The starting design is a 114-residue nanobody (VHH) modelled against a HIT domain-containing protein from Mycolicibacterium madagascariense.

Target sequence: MVVKTDLVAAFFPKEPATLGHTLVVPLKHIPDIWSVDDEYAAALMAVTREVAGAVRSAFEPEGLNIIQSNGEAATQTVDHLHVHVVPRWSGDDIGPIWPSGSSIDDASLDSALARLRATMAGAR

Starting design: QVQLVESGGGLVQAGGSLRLSCAASGSISGFTILGWYRQAPGKQRELVAAILLDVGTDYADSVKGRFTLSRDNAKNTVYLQMNSLKPEDTAVYYCNVELDGEYWGQGTQVTVSS

This is the structural model for those sequences.
């Protein structure tokens, strides 16, 4: 156990991706980002930031990813929201996470922006 | 509500072994934390061993290589195999689960004589 609060715990996975890889999780069952309430979302982010700072100081990584995955397409395998704090080094076993280019045209981007703005306005 | 009942504690000579069991009265599937804490006289309760979301396992440094955590999901039971016991392992051992809240057993005494 790296840290435990009333709402959140942080700990090492059994099979870490890099040295210092840490998980941050809510202490009640919350499956994904669409299920989390404001209280737990705030607590998760606060502990994630604290853990990221500690990982940076302890292991001196060249970079760090914060990854939270929702659904099989995003490689979620555990049905409980978990935030990965992943220290990174050049040549580590994770490799690149972004595609080398974009295949999405400008018309599709304009349409996507308009649709997202409309959805955000209806939600607010 | 979940009730936790520990068993398997007792008196053992140094270098001996014990196996602790913790039986849950209901399903503990979906736990965040499932494991064992201990408290020695005059000390704070400390984590001994835990399973974390089925993706993590944590052991206190003082018990690594000597203690093994396991479980039987069909019986809603978690076990602590304690080998190469030392007098410093003398404590009350508590079963713990984090679900929709924190649940504790009443504890089982482990006493290791030199």
């Amino acid at each position: 156990m790296v840290v435990k609060t009333d709402l959140v715990a942080a700990f090492f996975p059994k099979e870490p991706a890099t040295l210092g890889h840490t998980l941050v999780v809510p202490l009640k069952h919350i499956p994904d980002i669409w299920s989390v309430d404001d209280e737990y979302a705030a607590a998760l982010m606060a502990v994630t930031r604290e853990v990221a700072g500690a990982v940076r100081s302890a292991f001196e990584p060249e970079g760090l990813n914060i990854i939270q995955s929702n659904g099989e397409a995003a490689t979620q395998t555990v049905d409980h929201l978990h935030v990965h704090v992943v220290p990174r080094w050049s040549g580590d076993d994770i490799g690149p996470i972004w595609p080398s280019g974009s295949s999405i045209d400008d018309a599709s981007l304009d349409s996507a922006l308009a649709r997202l703005r409309a959805t955000m306005a209806g939600a607010r | 509500q979940v009730q936790l009942v520990e068993s398997g504690g007792g008196l053992v000579q140094a270098g001996g072994s014990l196996r602790l069991s913790c039986a849950a009265s209901g399903s503990i599937s979906g736990f965040t934390i499932l494991g064992w804490y201990r408290q020695a006289p005059g000390k704070q309760r400390e984590l001994v061993a835990a399973i974390l979301l089925d993706v993590g396992t944590d052991y206190a440094d003082s018990v690594k290589g000597r203690f093994t955590l396991s479980r039987d999901n069909a019986k809603n039971t978690v076990y602590l195999q304690m080998n190469s016991l030392k007098p410093e392992d003398t404590a009350v051992y508590y079963c713990n689960v984090e679900l929709d809240g924190e649940y504790w057993g009443q504890g089982t005494q482990v006493t290791v004589s030199s």

All three CDR loops meet a patch of target strands and loops. In CDR1, Thr32 rests on target Leu27 and hydrogen bonds to its backbone, while Ile33 lies against target Met1, Lys4 and Leu27. In CDR2, Leu52 contacts target Phe11, and Leu53 covers target Phe11, Val25 and His80. Binder Val55 pairs backbone to backbone with target Lys14, and binder Asp58 touches target Met1 and hydrogen bonds to its backbone. In CDR3, Glu102 forms a salt bridge with target Lys4.

Every structure and reported effect comes from computational prediction, not measurement. Residues are numbered sequentially along each chain, not by an antibody scheme. Each variant is built from and compared with the parent, the best design so far, and all mutations are in the binder.

## Variant 1: Glu98 to Trp

Consider Glu98 to Trp. Relative to the parent, predicted affinity is essentially neither raised nor lowered. The CDR3 glutamate only grazes target Lys4 and Leu27, whereas the indole lies against both, and binder Thr32 gains contact with target His80. The added contact brings no evident benefit, so the parent is kept.

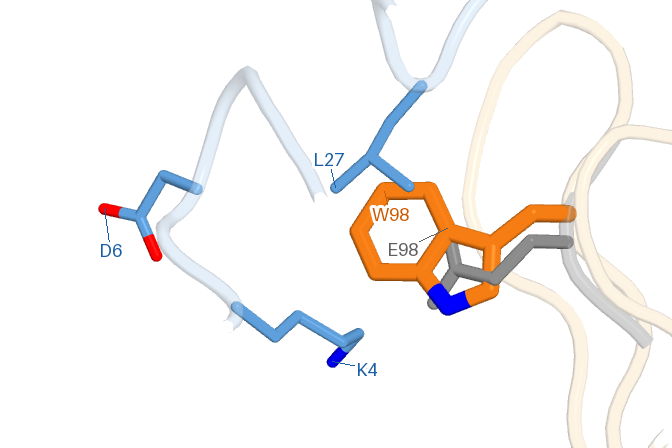
Glu98 to Trp beside target Lys4, Asp6 and Leu27, with the old side chain gray, the new one orange and target residues blue. The close-ups each come from a single predicted structure, whose polar contacts are dashed; some don't hold up in repeat predictions, and the text doesn't count them.

## Variant 2: Glu102 to Trp

Carrying Glu102 to Trp, the binder is predicted to bind less readily. A neutral indole cannot replace the salt bridge to target Lys4, and the variant has no reliable docked position. This suggests that the charge pair helps anchor CDR3, and Glu102 stays.

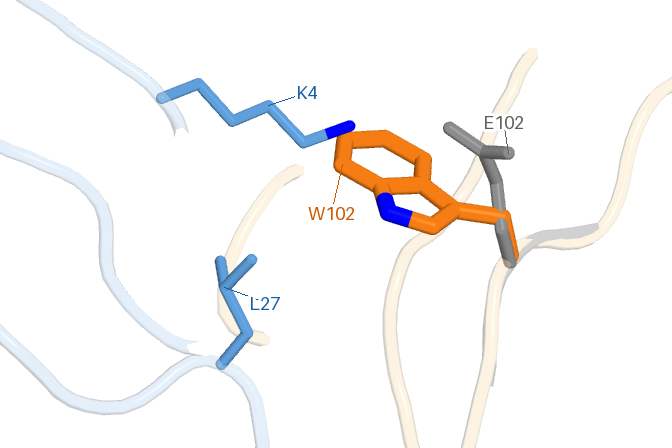
Glu102 to Trp, overlaid on the parent's pose, near target Lys4 and Leu27.

## Variant 3: Leu53 to Val, Gly56 to Leu

Once Leu53 to Val and Gly56 to Leu are made, the binder is expected to grip more loosely than the parent. Its placement becomes uncertain. Valine may fall short of target Phe11, Val25 and His80, or the new leucine may crowd the spot where glycine skims target Phe11 through Lys14. Neither mutation is kept.

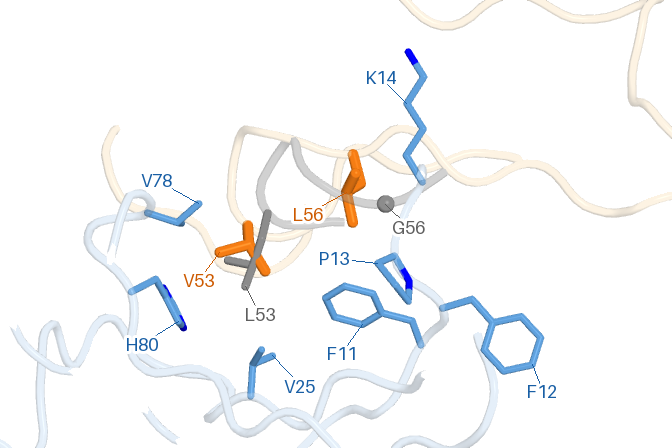
Leu53 to Val and Gly56 to Leu, with target Phe11 through Lys14, Val25, Val78 and His80.

## Variant 4: Glu98 to Ile

Within the binder, Glu98 to Ile does not appreciably alter predicted affinity. Isoleucine settles on target Leu27, and binder Thr32 reaches target His80. However, Thr32 loses its hydrogen bond to the Leu27 backbone, and binder Ile33 leaves target Lys4. Gains and losses may cancel, and the parent stands.

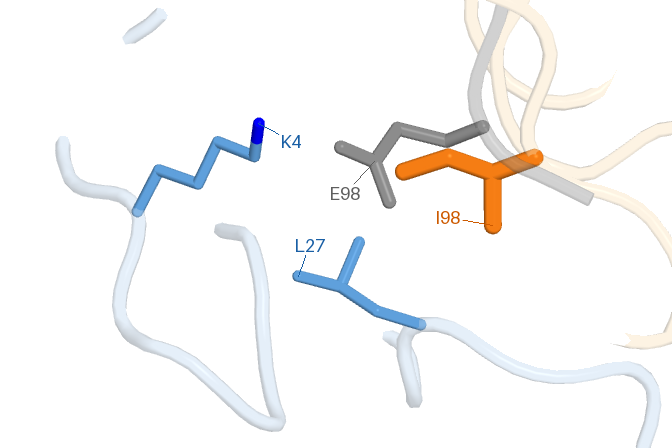
Glu98 to Ile beside target Lys4 and Leu27.

## Variant 5: Ile33 to Phe, Leu52 to Val

If the binder undergoes Ile33 to Phe and Leu52 to Val, the complex is predicted to form less readily. No dependable arrangement emerges. The phenyl ring may be too bulky for isoleucine's place against target Met1, Lys4 and Leu27, although an effect of valine beside target Phe11 cannot be excluded. Both mutations are dropped.

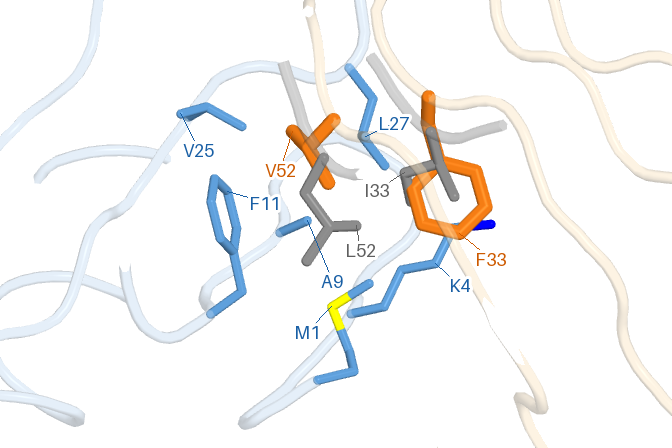
Ile33 to Phe and Leu52 to Val among target Met1, Lys4, Phe11 and Leu27.

## Variant 6: Gly56 to Lys, Glu98 to Tyr, Leu99 to Trp

If Gly56 to Lys, Glu98 to Tyr and Leu99 to Trp are introduced, predicted binding weakens. The original residues make only glancing contact: Gly56 with target Phe11 through Lys14, Glu98 with target Lys4 and Leu27, and Leu99 with target Leu27 and Lys28. The larger side chains may not all fit, but the variant cannot be placed reliably and no single cause is identifiable. The parent is retained.

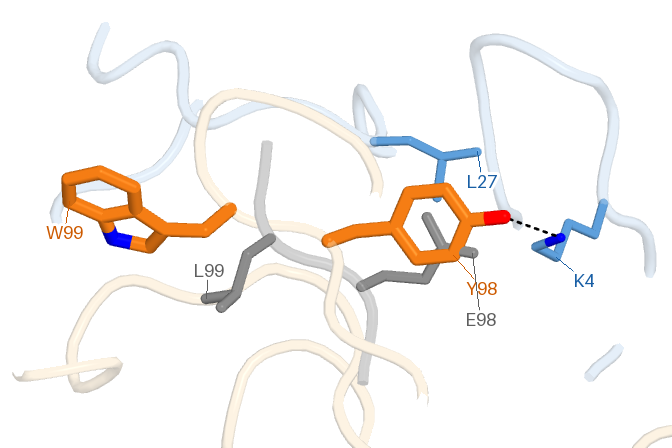
Glu98 to Tyr and Leu99 to Trp near target Lys4 and Leu27.

## Variant 7: Asp54 to Gln, Asp58 to Met

With Asp54 to Gln and Asp58 to Met, predicted affinity is greatly lowered. The binder finds no well-defined position. Asp54 only brushes target Lys14, whereas Asp58 hydrogen bonds to the target Met1 backbone, a role that suits methionine poorly. Losing that bond is a plausible cause, though two negative charges also disappear. Both aspartates stay.

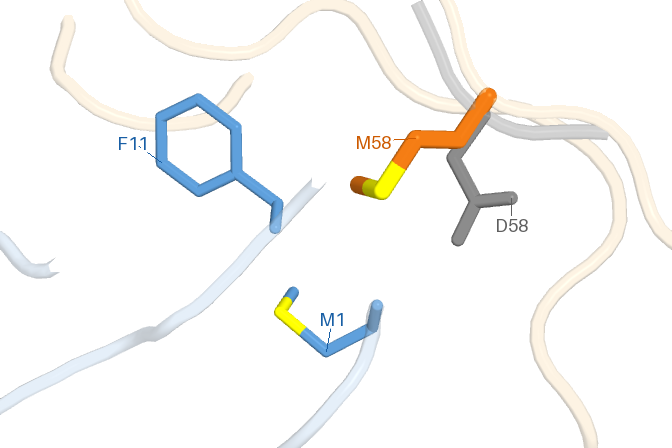
Asp58 to Met, overlaid on the parent's pose, with target Met1 and Phe11.

## Variant 8: Leu52 to Arg

Bearing Leu52 to Arg, the binder is predicted to bind far less readily. Leucine lies against the ring of target Phe11, and with arginine no convincing complex emerges. A long, charged side chain is probably costly to bury on this nonpolar surface. The mutation is discarded.

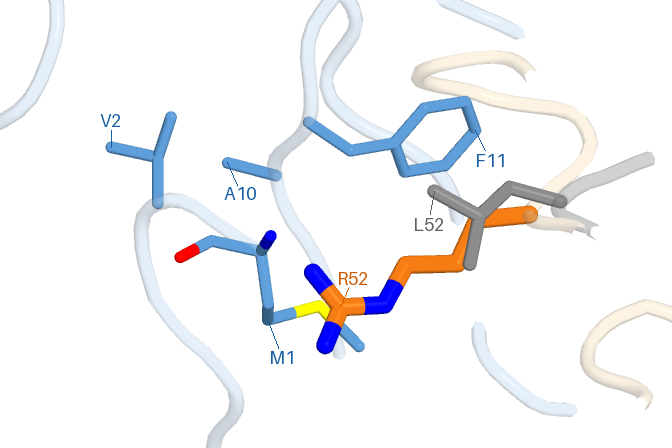
Leu52 to Arg, overlaid on the parent's pose, with target Met1, Val2, Ala10 and Phe11.

## Variant 9: Leu53 to Arg

Once Leu53 to Arg is made, the binder is expected to grip far more loosely. Leucine's contacts with target Phe11, Val25 and His80 give way to an uncertain placement. This largely hydrophobic patch probably offers a guanidinium group neither room nor compensation for lost water. Leu53 stays.

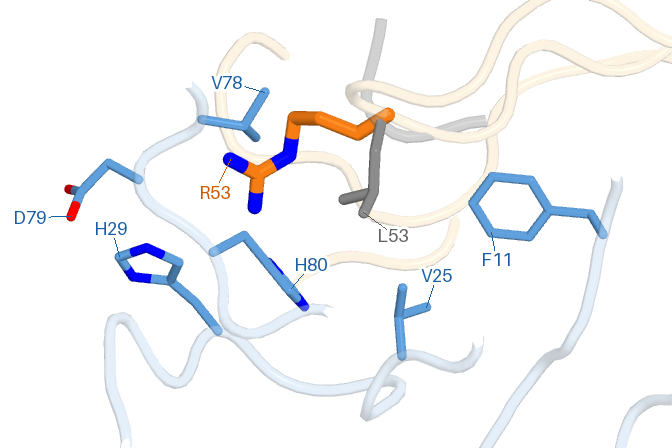
Leu53 to Arg, overlaid on the parent's pose, among target Phe11, Val25, His29 and Val78 through His80.

## Variant 10: Thr32 to Val, Leu52 to Gly, Asp58 to Glu

Together, Thr32 to Val, Leu52 to Gly and Asp58 to Glu sharply decrease predicted affinity. The docking is unresolved. Valine removes a hydroxyl beside target Leu27, glycine removes the side chain covering target Phe11, and glutamate lengthens the group bonded to target Met1. Their effects cannot be separated here, and the parent is kept.

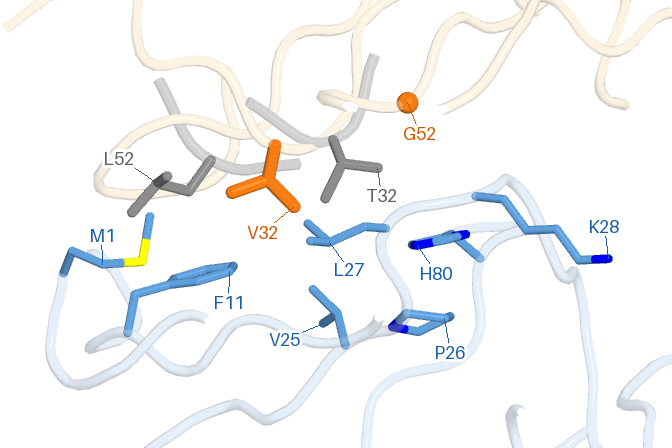
Thr32 to Val and Leu52 to Gly, with target Met1, Phe11, Val25 through Lys28 and His80.

## Variant 11: Val55 to Ile

If the binder undergoes Val55 to Ile, the complex is predicted to form more readily. The backbone hydrogen bond with target Lys14 persists, and the side chain, one carbon larger, now reaches target Phe11, Leu23 and Val78. Binder Leu53 loses contact with Phe11, but the new hydrophobic packing apparently outweighs this. The variant becomes the parent.

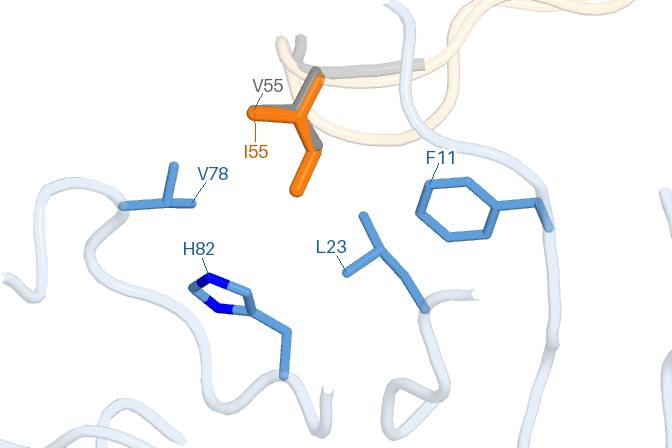
Val55 to Ile among target Phe11, Leu23, Val78 and His82.

## Variant 12: Ile55 to Val, Glu98 to Tyr

If Ile55 to Val and Glu98 to Tyr are introduced, predicted binding weakens. The reversion gives up position 55's contacts with target Phe11, Leu23 and Val78, although binder Leu53 regains Phe11. In this parent, both Glu98 and Glu102 form salt bridges with target Lys4. Tyr98 keeps contact with target Leu27 and lies against Lys4, hydrogen bonding to it, but both bridges vanish. Either mutation could contribute, and neither is kept.

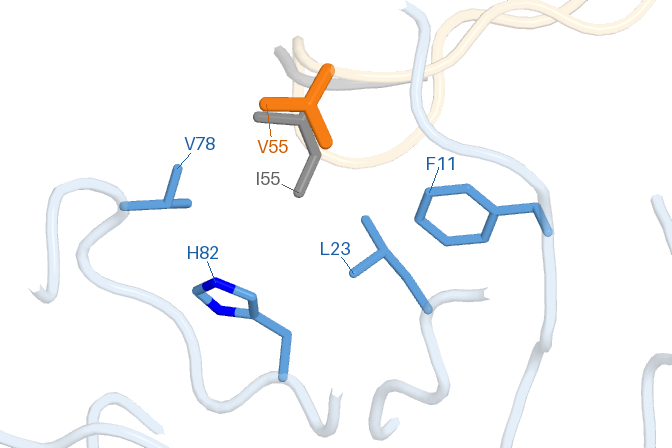
Ile55 to Val among target Phe11, Leu23, Val78 and His82.

## Variant 13: Leu53 to Tyr

Consider Leu53 to Tyr. Predicted affinity falls far below the parent's. Leucine sits against target Val25 and His80, while the tyrosine variant has no trustworthy placement. Taken with the arginine result, this suggests that the site excludes larger or more polar side chains. Leu53 is retained.

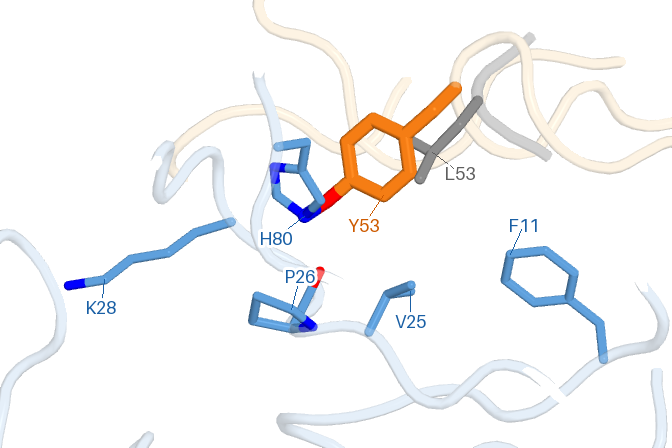
Leu53 to Tyr near target Phe11, Val25, Pro26, Lys28 and His80.

## Variant 14: Leu52 to Met, Leu53 to Phe, Asp54 to Phe

Given Leu52 to Met, Leu53 to Phe and Asp54 to Phe, the binder is predicted to bind far less readily. In the parent, Leu52 contacts target Met1 and Phe11, Leu53 contacts target Val25 and His80, and Asp54 grazes target Lys14. No clear interface replaces these contacts. Crowding by a ring at position 53 would fit the tyrosine result, but is not isolated. The variant is set aside.

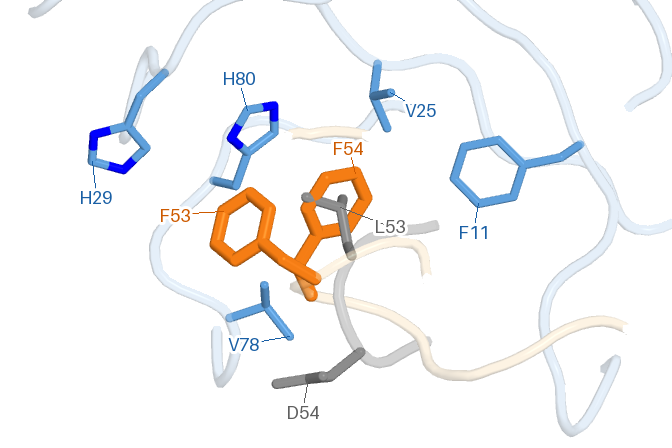
Leu53 to Phe and Asp54 to Phe, with target Phe11, Val25, His29, Val78 and His80.

## Variant 15: Thr32 to Val, Thr57 to Met

Once Thr32 to Val and Thr57 to Met are made, the binder is expected to grip more tightly. Val32 stays on target Leu27 but loses the hydrogen bond and the contact with target His80. Met57 in CDR2 lies along target Lys14, as threonine does in the parent. The contacts do not explain the gain, though less polar side chains may suit leucine and the aliphatic stem of lysine. Both mutations pass into the new parent.

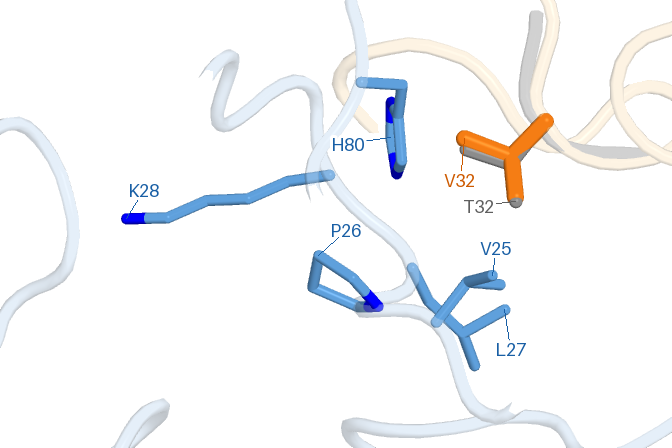
Thr32 to Val beside target Val25 through Lys28 and His80.

## Variant 16: Glu98 to Thr, Glu102 to Asp

Within CDR3, Glu98 to Thr and Glu102 to Asp leave predicted affinity about the same. Position 98 still touches target Leu27, and Asp102 preserves the salt bridge with target Lys4. The shorter side chains appear to do the same work, and the parent is unchanged.

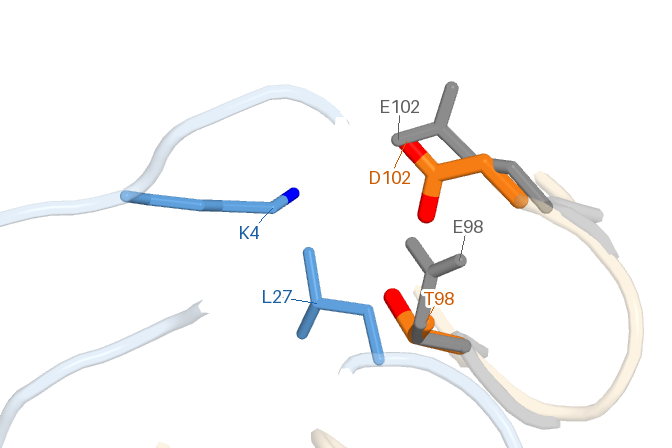
Glu98 to Thr and Glu102 to Asp beside target Lys4 and Leu27.

## Variant 17: Leu34 to Glu, Glu98 to Thr, Glu102 to Asp

If the binder undergoes Leu34 to Glu, Glu98 to Thr and Glu102 to Asp, the complex is predicted to form more readily. Thr98 touches target Leu27 and now hydrogen bonds to target Lys4, which keeps its salt bridge with Asp102. Binder Leu99 and Asp100 gain contact with target Lys28, and Asp100 pairs backbone to backbone with Leu27.

Only Leu34 to Glu distinguishes this variant from the previous one, yet neither residue at this CDR1 position steadily touches the target. Its effect in this background is probably indirect, perhaps through the seating of CDR3. All three mutations are carried forward.

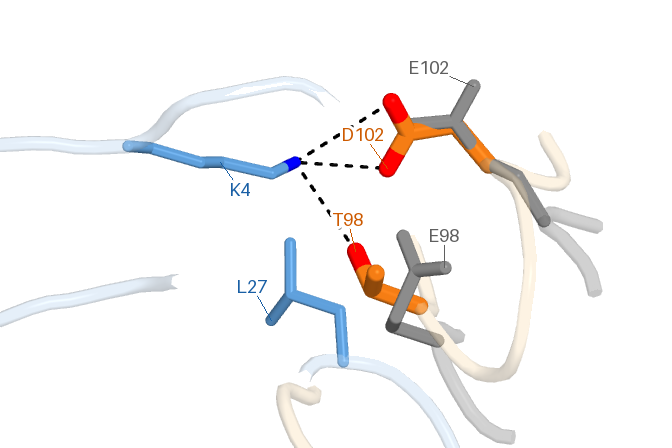
Glu98 to Thr and Glu102 to Asp with target Lys4 and Leu27.

## Variant 18: Leu52 to Thr, Leu99 to Lys

If Leu52 to Thr and Leu99 to Lys are introduced, predicted binding improves. Thr52 keeps contact with target Phe11 but releases target Met1, and Lys99 leaves target Lys28 and only grazes target Leu27. Meanwhile, binder Val32 gains target Lys28 and His80. The changes may let CDR1 settle closer, though neither can be credited alone. Both are kept.

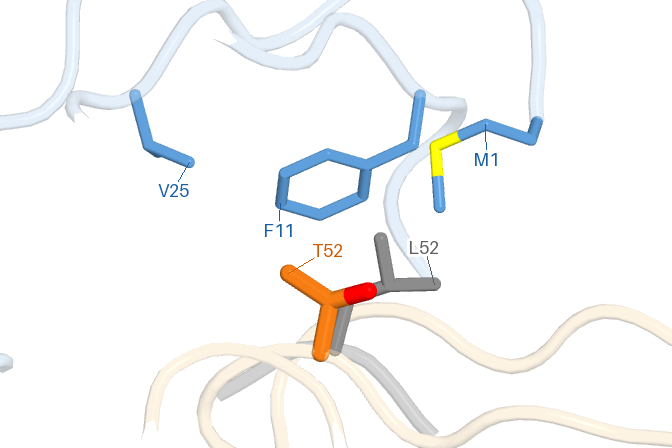
Leu52 to Thr near target Met1, Phe11 and Val25.

## The resulting design and the target's preferences

Variant 18 is the best design overall, with predicted binding far better than the start's and a confidently modelled interface. It carries Thr32 to Val, Leu34 to Glu, Leu52 to Thr, Val55 to Ile, Thr57 to Met, Glu98 to Thr, Leu99 to Lys and Glu102 to Asp.

Final design: QVQLVESGGGLVQAGGSLRLSCAASGSISGFVIEGWYRQAPGKQRELVAAITLDIGMDYADSVKGRFTLSRDNAKNTVYLQMNSLKPEDTAVYYCNVTKDGDYWGQGTQVTVSS

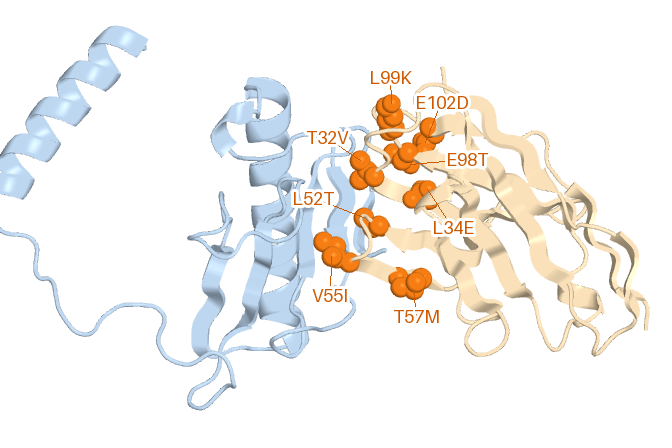
The final complex, with the target pale blue, the binder pale orange and side chains that differ from the start as orange spheres.

The predictions favor medium-sized aliphatic side chains at the centre of the interface. Binder Ile55 covers target Phe11, Leu23 and Val78, Leu53 sits on target Val25 and His80, and Val32 and Ile33 meet target Leu27. Binder position 52 needs no great bulk against Phe11, since threonine serves in the final combination, and Met57, favored together with Val32, lies along target Lys14.

Around this centre, the favored design holds polar anchors. Binder Asp54 and Ile55 hydrogen bond through their backbones to target Lys14, and Asp58 and Asp100 bond to the backbones of target Met1 and Leu27, respectively. An acid at binder position 102, either Glu or Asp, pairs with target Lys4. Position 98 tolerates varied side chains, while Glu34 appears to help indirectly alongside Thr98 and Asp102.

The predictions disfavor arginine at binder position 52 or 53, tyrosine at 53 and tryptophan in place of the acid at 102. On the weaker evidence of combined mutations, they also argue against enlarging Gly56, placing phenylalanine at 33 or 53, and replacing Asp58.